Engineer: A phenylalanine juts from a loop of our target, signal peptidase I from [Leptolyngbya] sp. PCC 7376, and our starting nanobody gathers around its ring.

The target is: MVQISGDSMYPTYRDGTRVLVNLDAYLQKTPESKDVVLALHPFKIGVYIIKRVSHVTDDGRYFVVGDNSFSSSDSRGFGPLRLEKILGRVIETRSHE

The nanobody, numbered sequentially rather than by an antibody scheme, is: QVQLVESGGGLVQAGGSLRLSCAASGSTFSIYTLGWYRQAPGKERELVAAISSDDYTYYADSVKGRFTISRDNAKNTVYLQMNSLKPEDTAVYYCNFHVQDRRRGRLYDENYWGKGTPVTVSS

In silico complex, binder last:
């Protein structure tokens, strides 16, 4: 269980929302467009982020963006993520508990 | 197992420039994110600039347009070019090599710090 902090995924996930993360989602398959992922910040030590995969770049990296077009620090600022930065897929708890 | 040595700090007048260098010794691979942090007296250490293993860069808002990070993989060295220096840039500057990622279900977390190089910007 992971708690959302901040507004970058609004309105999909509001600040304070608790979500489940499947940490095994990407052991055998790679992230796809529209997946919401838990990831490590590529530059800030110890910082975790939750963002949506927008697309895979030509060199095989994952461009991640927040759902809130007005408030998100994401790949538009820090660049796309390597697969090794992506820890798991966020899943909704309502339907899949 | 990685040792980092900074150089290039010192005393400079406002508006001046300095170039910091950080050389790595030991076994080094281009897998690390390389960064410069700074810590002024009484303040927390803050990330100033970083460069990823695939050359993406990150800058704190306070230094954008004035500081440039670069690296020379052949020399295992990262640089910070600091231009248009202000008294607010006065701090001890630390270089950092780190990798924090997950492979095959395992989290890898390596983090190495230099001893720091003091920079003083006088008015």
């Amino acid at each position: 269980m992971v708690q959302i902090s901040g507004d970058s995924m609004y309105p999909t996930y509001r600040d304070g929302t608790r979500v489940l993360v499947n940490l095994d989602a990407y052991l055998q398959k790679t992230p796809e467009s529209k997946d919401v992922v838990l990831a490590l910040h590529p530059f800030k030590i110890g910082v975790y982020i939750i963002k949506r995969v927008s697309h895979v770049t030509d060199d095989g990296r994952y461009f991640v963006v927040g759902d809130n077009s007005f408030s998100s620090s994401d790949s538009r600022g820090f660049g796309p993520l390597r697969l090794e930065k992506i820890l798991g897929r966020v899943i909704e708890t309502r339907s899949h508990e | 197992q990685v040792q980092l040595v900074e150089s290039g700090g010192g005393l400079v007048q406002a508006g001046g420039s300095l170039r910091l260098s950080c050389a790595a010794s030991g076994s080094t691979f281009s897998i690390y994110t390389l960064g410069w942090y700074r810590q002024a007296p009484g303040k927390e250490r803050e990330l100033v600039a970083a460069i990823s293993s695939d050359d993406y860069t990150y800058y704190a808002d306070s230094v954008k347009g004035r500081f440039t990070i670069s690296r020379d993989n052949a020399k295992n060295t990262v640089y910070l070019q600091m231009n248009s220096l202000k008294p607010e840039d006065t701090a001890v500057y630390y270089c950092n090599f780190h990798v924090q990622d997950r492979r095959r279900g395992r989290l890898y977390d390596e983090n190495y710090w230099g001893k720091g190089t003091p920079v003083t910007v006088s008015s």

Analyst: That ring is the target's Phe43. All structures and outcomes here are model predictions, so experiments might disagree. Each trial mutates the working design, meaning the best binder so far.

Engineer: The first trial changes CDR3: Asn96 to Leu, Arg102 to Lys and Leu107 to Met. Asn96 and Leu107 graze target Ile45 and Leu40 respectively, while Arg102 hydrogen-bonds to the backbone of target Leu23, Glu84 and Leu87. Is the modelled association less stable?

Analyst: No, predicted stability is about the same, and the working design stays. The pose shifts and Lys102 finds no lasting partner, but Leu96 meets target Ile45 and Met107 meets target Glu84, perhaps compensating.

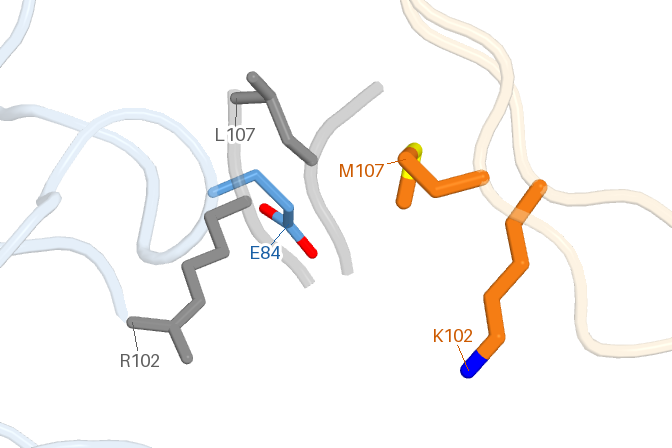
Arg102 to Lys and Leu107 to Met near target Glu84, with old side chains gray (overlaid on the new pose), new ones orange and target residues blue. These views use one predicted model apiece and draw its polar contacts as dashes; the text counts only contacts that most of the models share.

Engineer: Are Asn96 to Met and Arg102 to Asn, at two of those positions, worth keeping?

Analyst: No, predicted binding declines, and no reliable pose emerges. Asparagine may be too short to replace arginine's hydrogen bonds.

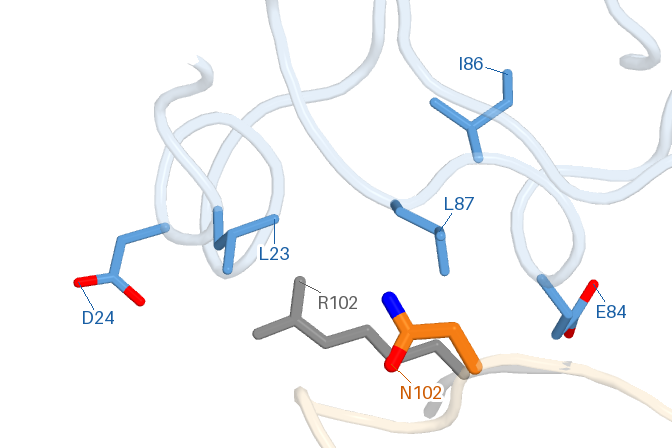
Arg102 to Asn near target Leu23, Glu84 and Leu87.

Engineer: Thr33 in CDR1 and Ala50 in CDR2 flank target Phe43; Asp101 in CDR3 touches target Glu84. Does binding survive Thr33 to Val, Ala50 to Val and Asp101 to Met?

Analyst: No, it is predicted to weaken sharply. The pose is uncertain, so crowding of the ring by Val50 is only a guess.

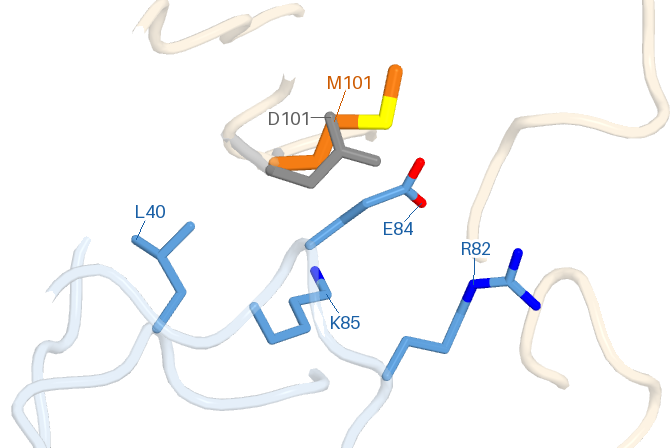
Asp101 to Met near target Arg82, Glu84 and Lys85.

Engineer: What is the net effect of Ile31 to Arg and Leu107 to Phe? Ile31, in CDR1, has no regular partner, and Leu107 only skims target Leu40.

Analyst: A predicted gain, and this becomes the working design. Arg31 forms a salt bridge with target Glu84, despite the like charge of target Arg82 nearby. The larger Phe107 rests on target Leu40. Either could be responsible.

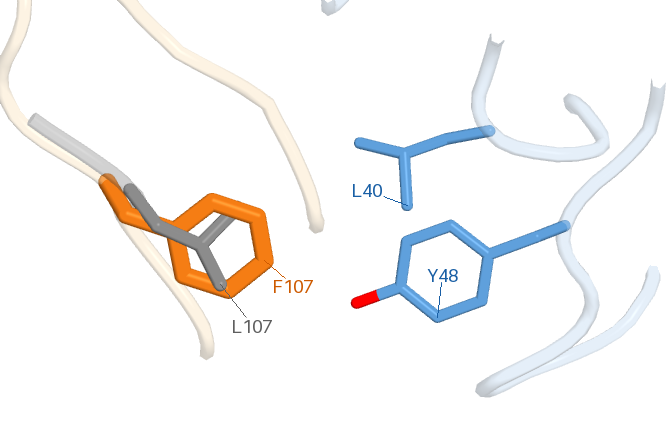
Leu107 to Phe near target Leu40 and Tyr48.

Engineer: Do Arg31 to Ile, His98 to Phe and Arg103 to Leu destabilize the complex? Arg31 and Arg103 contact target Glu84; His98, in CDR3, touches target Ile45.

Analyst: No, computed stability hardly moves, so nothing is adopted. Ile31 loses the salt bridge, Leu103 keeps its contact, and Phe98 reaches both Phe43 and Ile45 on the target. Gains and losses may cancel.

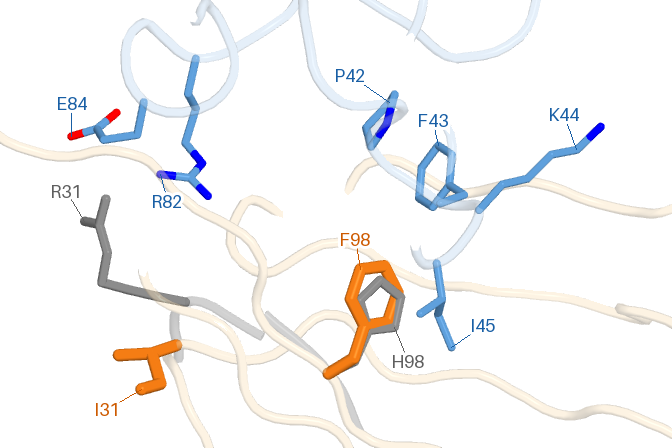
His98 to Phe and Arg31 to Ile near target Phe43, Ile45 and Glu84.

Engineer: Would Tyr58 to Phe, Asn96 to Trp and His98 to Val be worth adopting? Tyr58, in CDR2, lies against target Phe43; the others border target Ile45.

Analyst: No, predicted binding falls steeply, without a trustworthy pose. Tryptophan may be too bulky or valine too short, but the cause is unresolved.

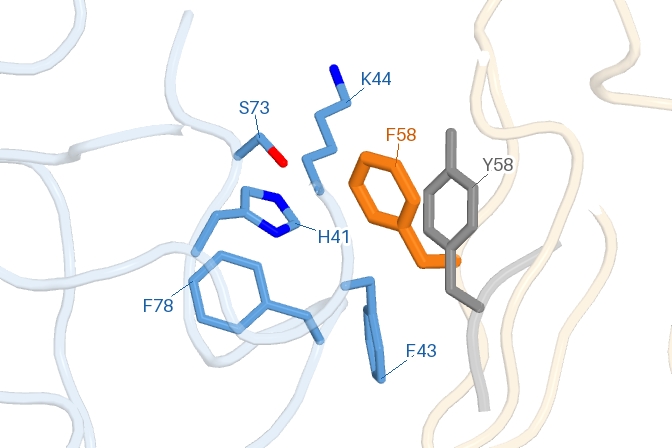
Tyr58 to Phe near target Phe43, Lys44 and Phe78.

Engineer: Does binding withstand Ala50 to Leu, Ile51 to Arg and Asp101 to Gly? Ala50 touches target Phe43, Ile51 just brushes it, and Asp101 meets target Glu84.

Analyst: No, the prediction is much weaker, and the pose again uncertain. Leucine could crowd the ring, or glycine could loosen CDR3.

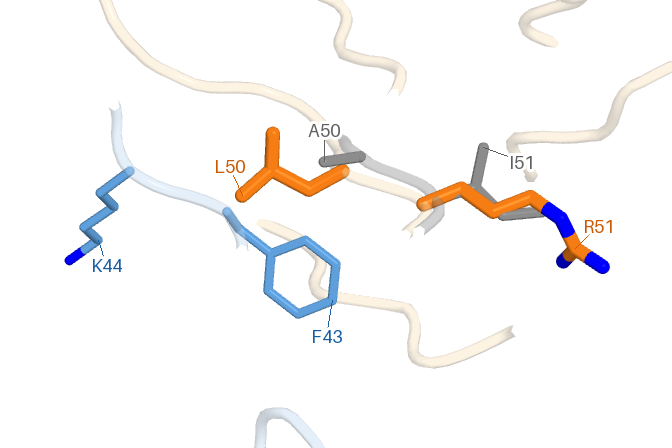
Ala50 to Leu and Ile51 to Arg, overlaid on the earlier pose, near target Phe43 and Lys44.

Engineer: What is the net effect of Arg31 to Ile, Asp101 to Ser and Phe107 to Leu? The first two contact target Glu84, the third target Leu40.

Analyst: A predicted loss. Ser101 still touches target Glu84, and Arg103 now pairs with that acid, but Ile31 and Leu107 largely let go. Undoing both adopted mutations probably explains it.

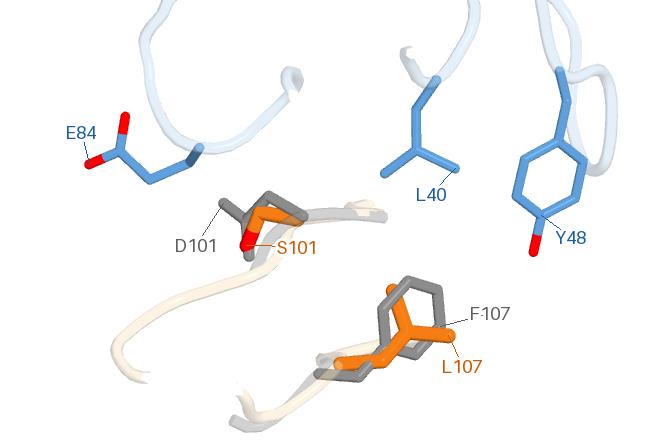
Asp101 to Ser and Phe107 to Leu near target Glu84 and Leu40.

Engineer: Do Ile51 to Lys and Asp54 to Asn make association less stable? In CDR2, Ile51 skims target Phe43, and Asp54 pairs with target Arg61 and Arg82.

Analyst: Yes, predicted stability drops. Lys51 stays marginal, while neutral Asn54 touches target Arg82 but loses both salt bridges. This arginine-rich patch seems to prefer an acid.

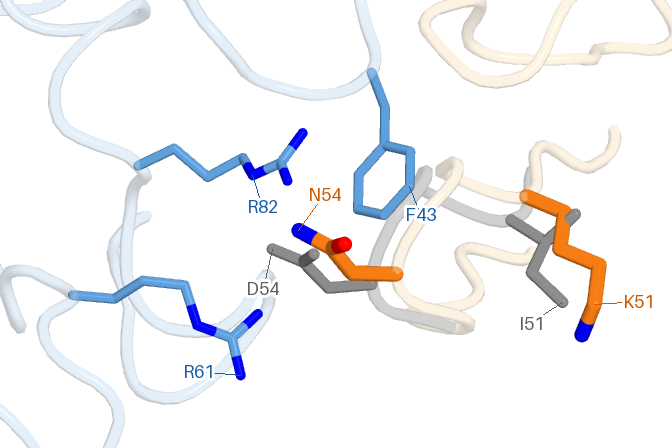
Asp54 to Asn and Ile51 to Lys near target Arg61, Arg82 and Phe43.

Engineer: Are Ser52 to Asn, Gln100 to Arg and Arg103 to Leu worth keeping? Ser52 touches target Phe43, Gln100 hydrogen-bonds to target Gly46's backbone, and Arg103 touches target Glu84.

Analyst: No, modelled binding declines. Asn52 and Leu103 keep those contacts, but Arg100 bonds to target Tyr48 instead. Glutamine's shorter amide may fit the backbone site better.

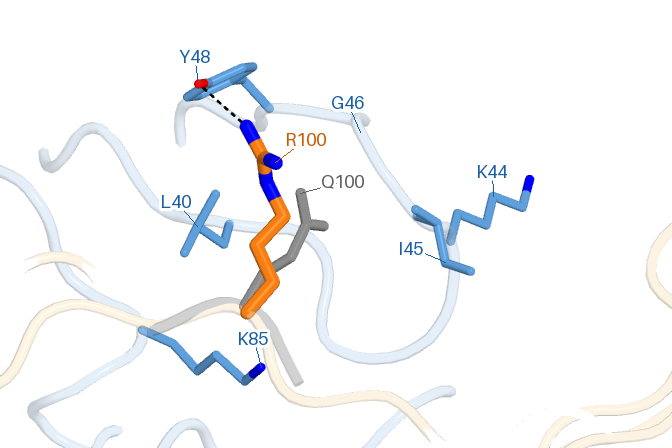
Gln100 to Arg near target Leu40, Gly46 and Tyr48.

Engineer: Does binding survive Ser53 to Asp and His98 to Phe? Ser53, in CDR2, hydrogen-bonds to target Arg82; His98 touches target Ile45.

Analyst: Yes, and it is predicted to improve, giving a new working design. Asp53 turns the hydrogen bond into a salt bridge, and Phe98 spans target Phe43 and Ile45. Both plausibly help, matching acid to base and ring to hydrophobic surface.

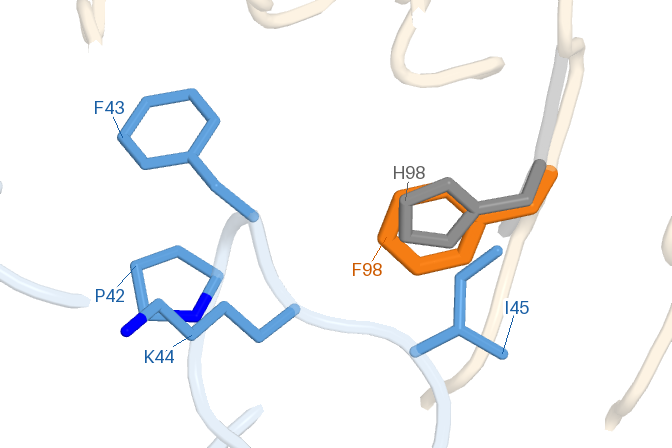
His98 to Phe near target Phe43 and Ile45.

Engineer: What is the net effect of Ile51 to Thr and Gly105 to Met? They lightly touch target Phe43 and Leu27, respectively.

Analyst: A computed loss. Thr51 remains peripheral and Met105 settles against target Leu27, so the contacts don't explain it. Ile51 may support the binder's fold, or glycine may suit the CDR3 turn.

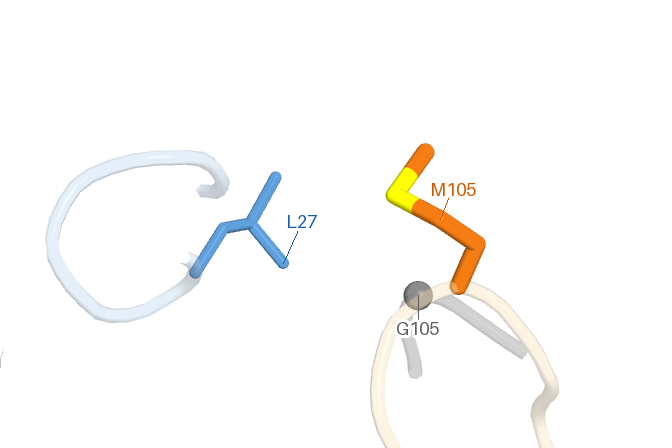
Gly105 to Met near target Leu27.

Engineer: Do Ile51 to Lys and Arg102 to Glu destabilize association? Ile51 brushes target Phe43, and Arg102 grips the backbone at target Leu23 and Leu87.

Analyst: Yes, greatly, in the prediction. Lys51 still hardly engages. Glu102 keeps the main-chain bond to target Glu84 but loses the other two, probably because a carboxylate cannot donate hydrogen bonds to carbonyls.

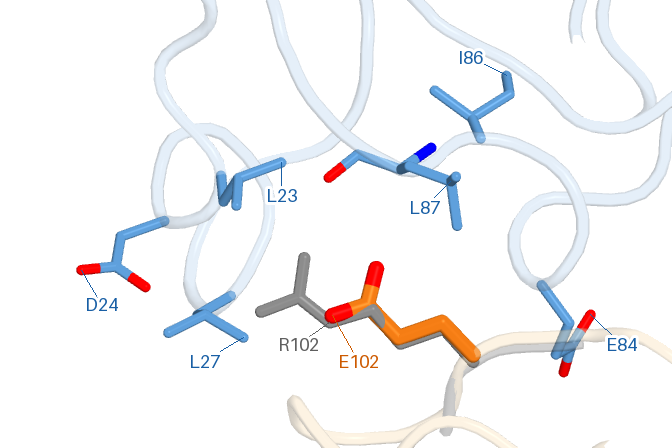
Arg102 to Glu near target Leu23, Glu84 and Leu87.

Engineer: Would you keep Ser52 to Met, beside target Phe43, with Arg102 to His at that same backbone site?

Analyst: No, predicted binding declines heavily. Met52 extends to target Arg82, while His102 bonds to target Tyr48 and abandons the backbone. Histidine probably lacks the reach, though methionine may share the blame.

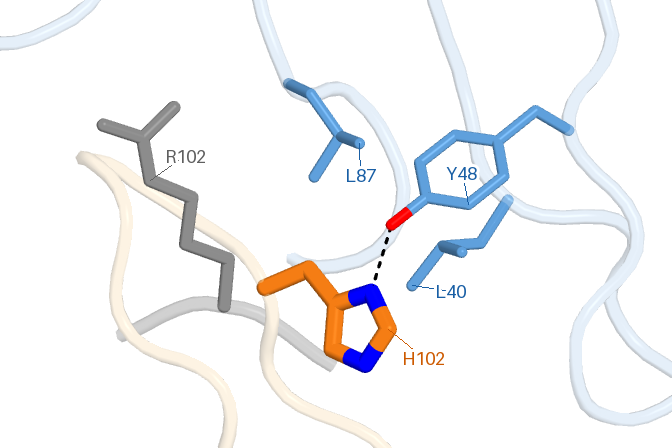
Arg102 to His near target Leu40, Tyr48 and Leu87, with the old binder overlaid on the new pose.

Engineer: Does binding survive Arg31 to Asp and Thr33 to Gln? Arg31 pairs with target Glu84, and Thr33 touches target Phe43.

Analyst: No, it is expected to weaken severely. Asp31 loses the salt bridge and may be repelled by target Glu84. Gln33 still meets the ring, but could fit less well.

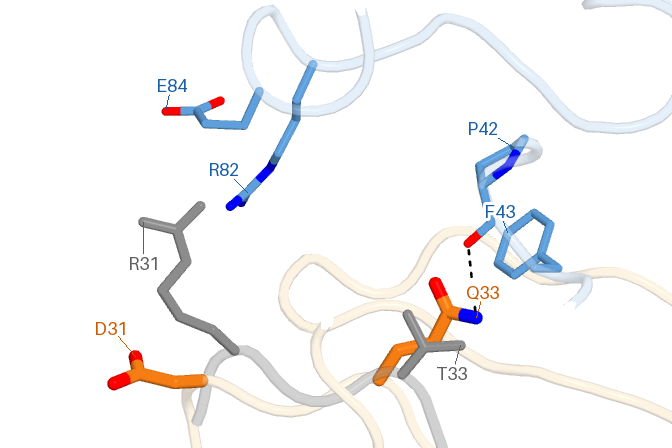
Thr33 to Gln and Arg31 to Asp near target Phe43, Arg82 and Glu84.

Engineer: What is the net effect of Ala50 to Met and Arg103 to Glu, which touch target Phe43 and Glu84 respectively?

Analyst: A predicted loss. Glu103 puts like charge beside target Glu84. Met50 touches the ring while the binder's framework Leu47 loses it, so repulsion and crowding are both plausible.

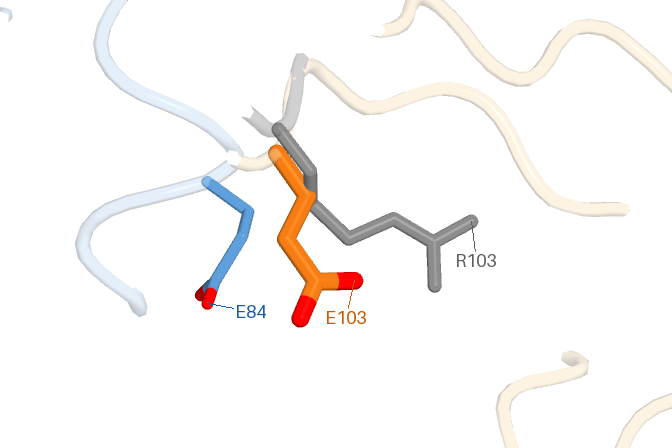
Arg103 to Glu near target Glu84.

Engineer: Do Asp101 to Ser and Phe107 to Leu, facing target Glu84 and Leu40, reduce stability when Arg31 stays?

Analyst: Yes, predicted stability falls. Ser101 keeps its contact and Arg103 gains a salt bridge to target Glu84, but Leu107 disengages. That suggests the larger ring matters, although serine's effect isn't separated.

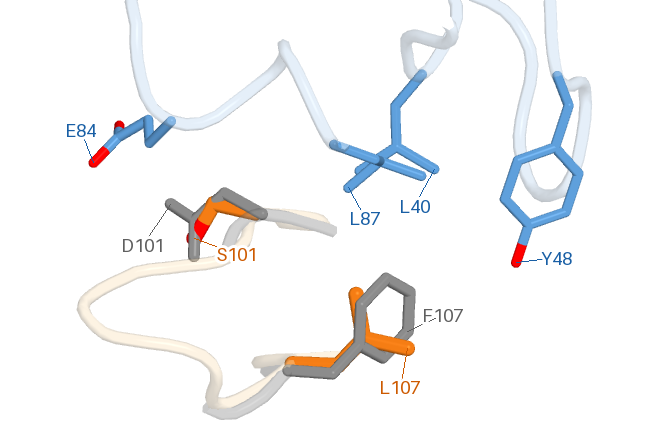
Asp101 to Ser and Phe107 to Leu near target Glu84, Leu40 and Leu87.

Engineer: Are Asp54 to Glu, Val99 to Asn and Asp101 to Tyr worth adopting? Asp54 pairs with target Arg61 and Arg82, Val99 has no consistent partner, and Asp101 touches target Glu84.

Analyst: Yes, predicted binding improves, and this becomes the working design. Glu54 pairs with target Arg61 alone, and Asn99 hydrogen-bonds to target Lys85. Tyr101 lies against target Glu84, which gains a salt bridge from Arg103. The new hydrogen bond and one less acid beside that glutamate may both contribute.

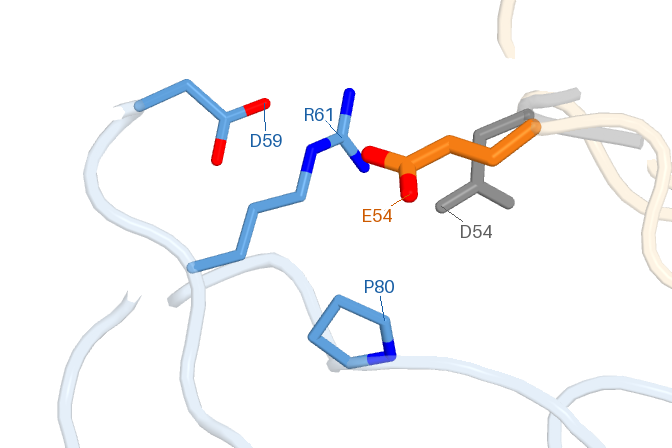
Asp54 to Glu near target Asp59, Arg61 and Pro80, with the old binder overlaid on the new pose.

Engineer: Does binding survive Glu54 to Asp, Gln100 to Tyr and Tyr101 to Ser? These contact target Arg61, Gly46 and Glu84, respectively.

Analyst: No, it weakens greatly in the model. Asp54 and Ser101 keep their partners, but Tyr100 loses the hydrogen bond to target Gly46, and both it and Phe107 leave target Leu40. The bulky ring may disrupt that corner.

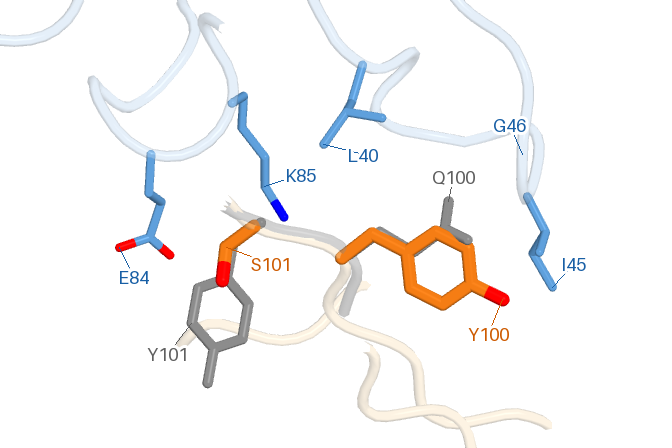
Gln100 to Tyr and Tyr101 to Ser near target Leu40, Gly46 and Glu84.

Engineer: Which design is best overall?

Analyst: The one carrying Arg31, Asp53, Glu54, Phe98, Asn99, Tyr101 and Phe107. It is predicted to bind far better than the start, with a confidently modelled interface.

Its sequence is: QVQLVESGGGLVQAGGSLRLSCAASGSTFSRYTLGWYRQAPGKERELVAAISDEDYTYYADSVKGRFTISRDNAKNTVYLQMNSLKPEDTAVYYCNFFNQYRRRGRFYDENYWGKGTPVTVSS

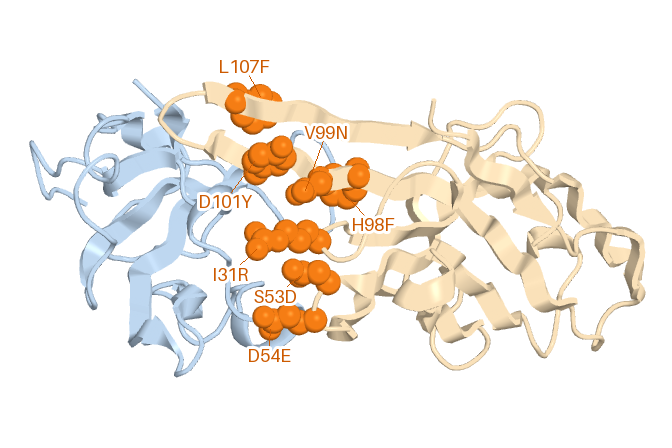
The final complex, with the target pale blue, the binder pale orange and side chains that differ from the start as orange spheres.

Engineer: What does this target want from a binder?

Analyst: The predictions favor enclosing target Phe43 with small side chains at binder positions 33, 50 and 52, plus the rings of Tyr58 and Phe98. The binder's Phe98 also covers target Ile45, and its Phe107 covers target Leu40.

They favor matched charges: acids at binder positions 53 and 54 for target Arg61 and Arg82, and arginines at 31 and 103 for target Glu84, with neutral Tyr101 alongside. Hydrogen bonds come from the binder's Asn99 to target Lys85, and from its Gln100 and Arg102 to the target's backbone.

They disfavor acids at binder positions 31, 102 and 103, extra bulk at 50, 52 and 100, and replacing Ile51. At 102, only the lysine variant holds level, in a shifted pose. Since every trial combines mutations, each single-position preference remains an inference.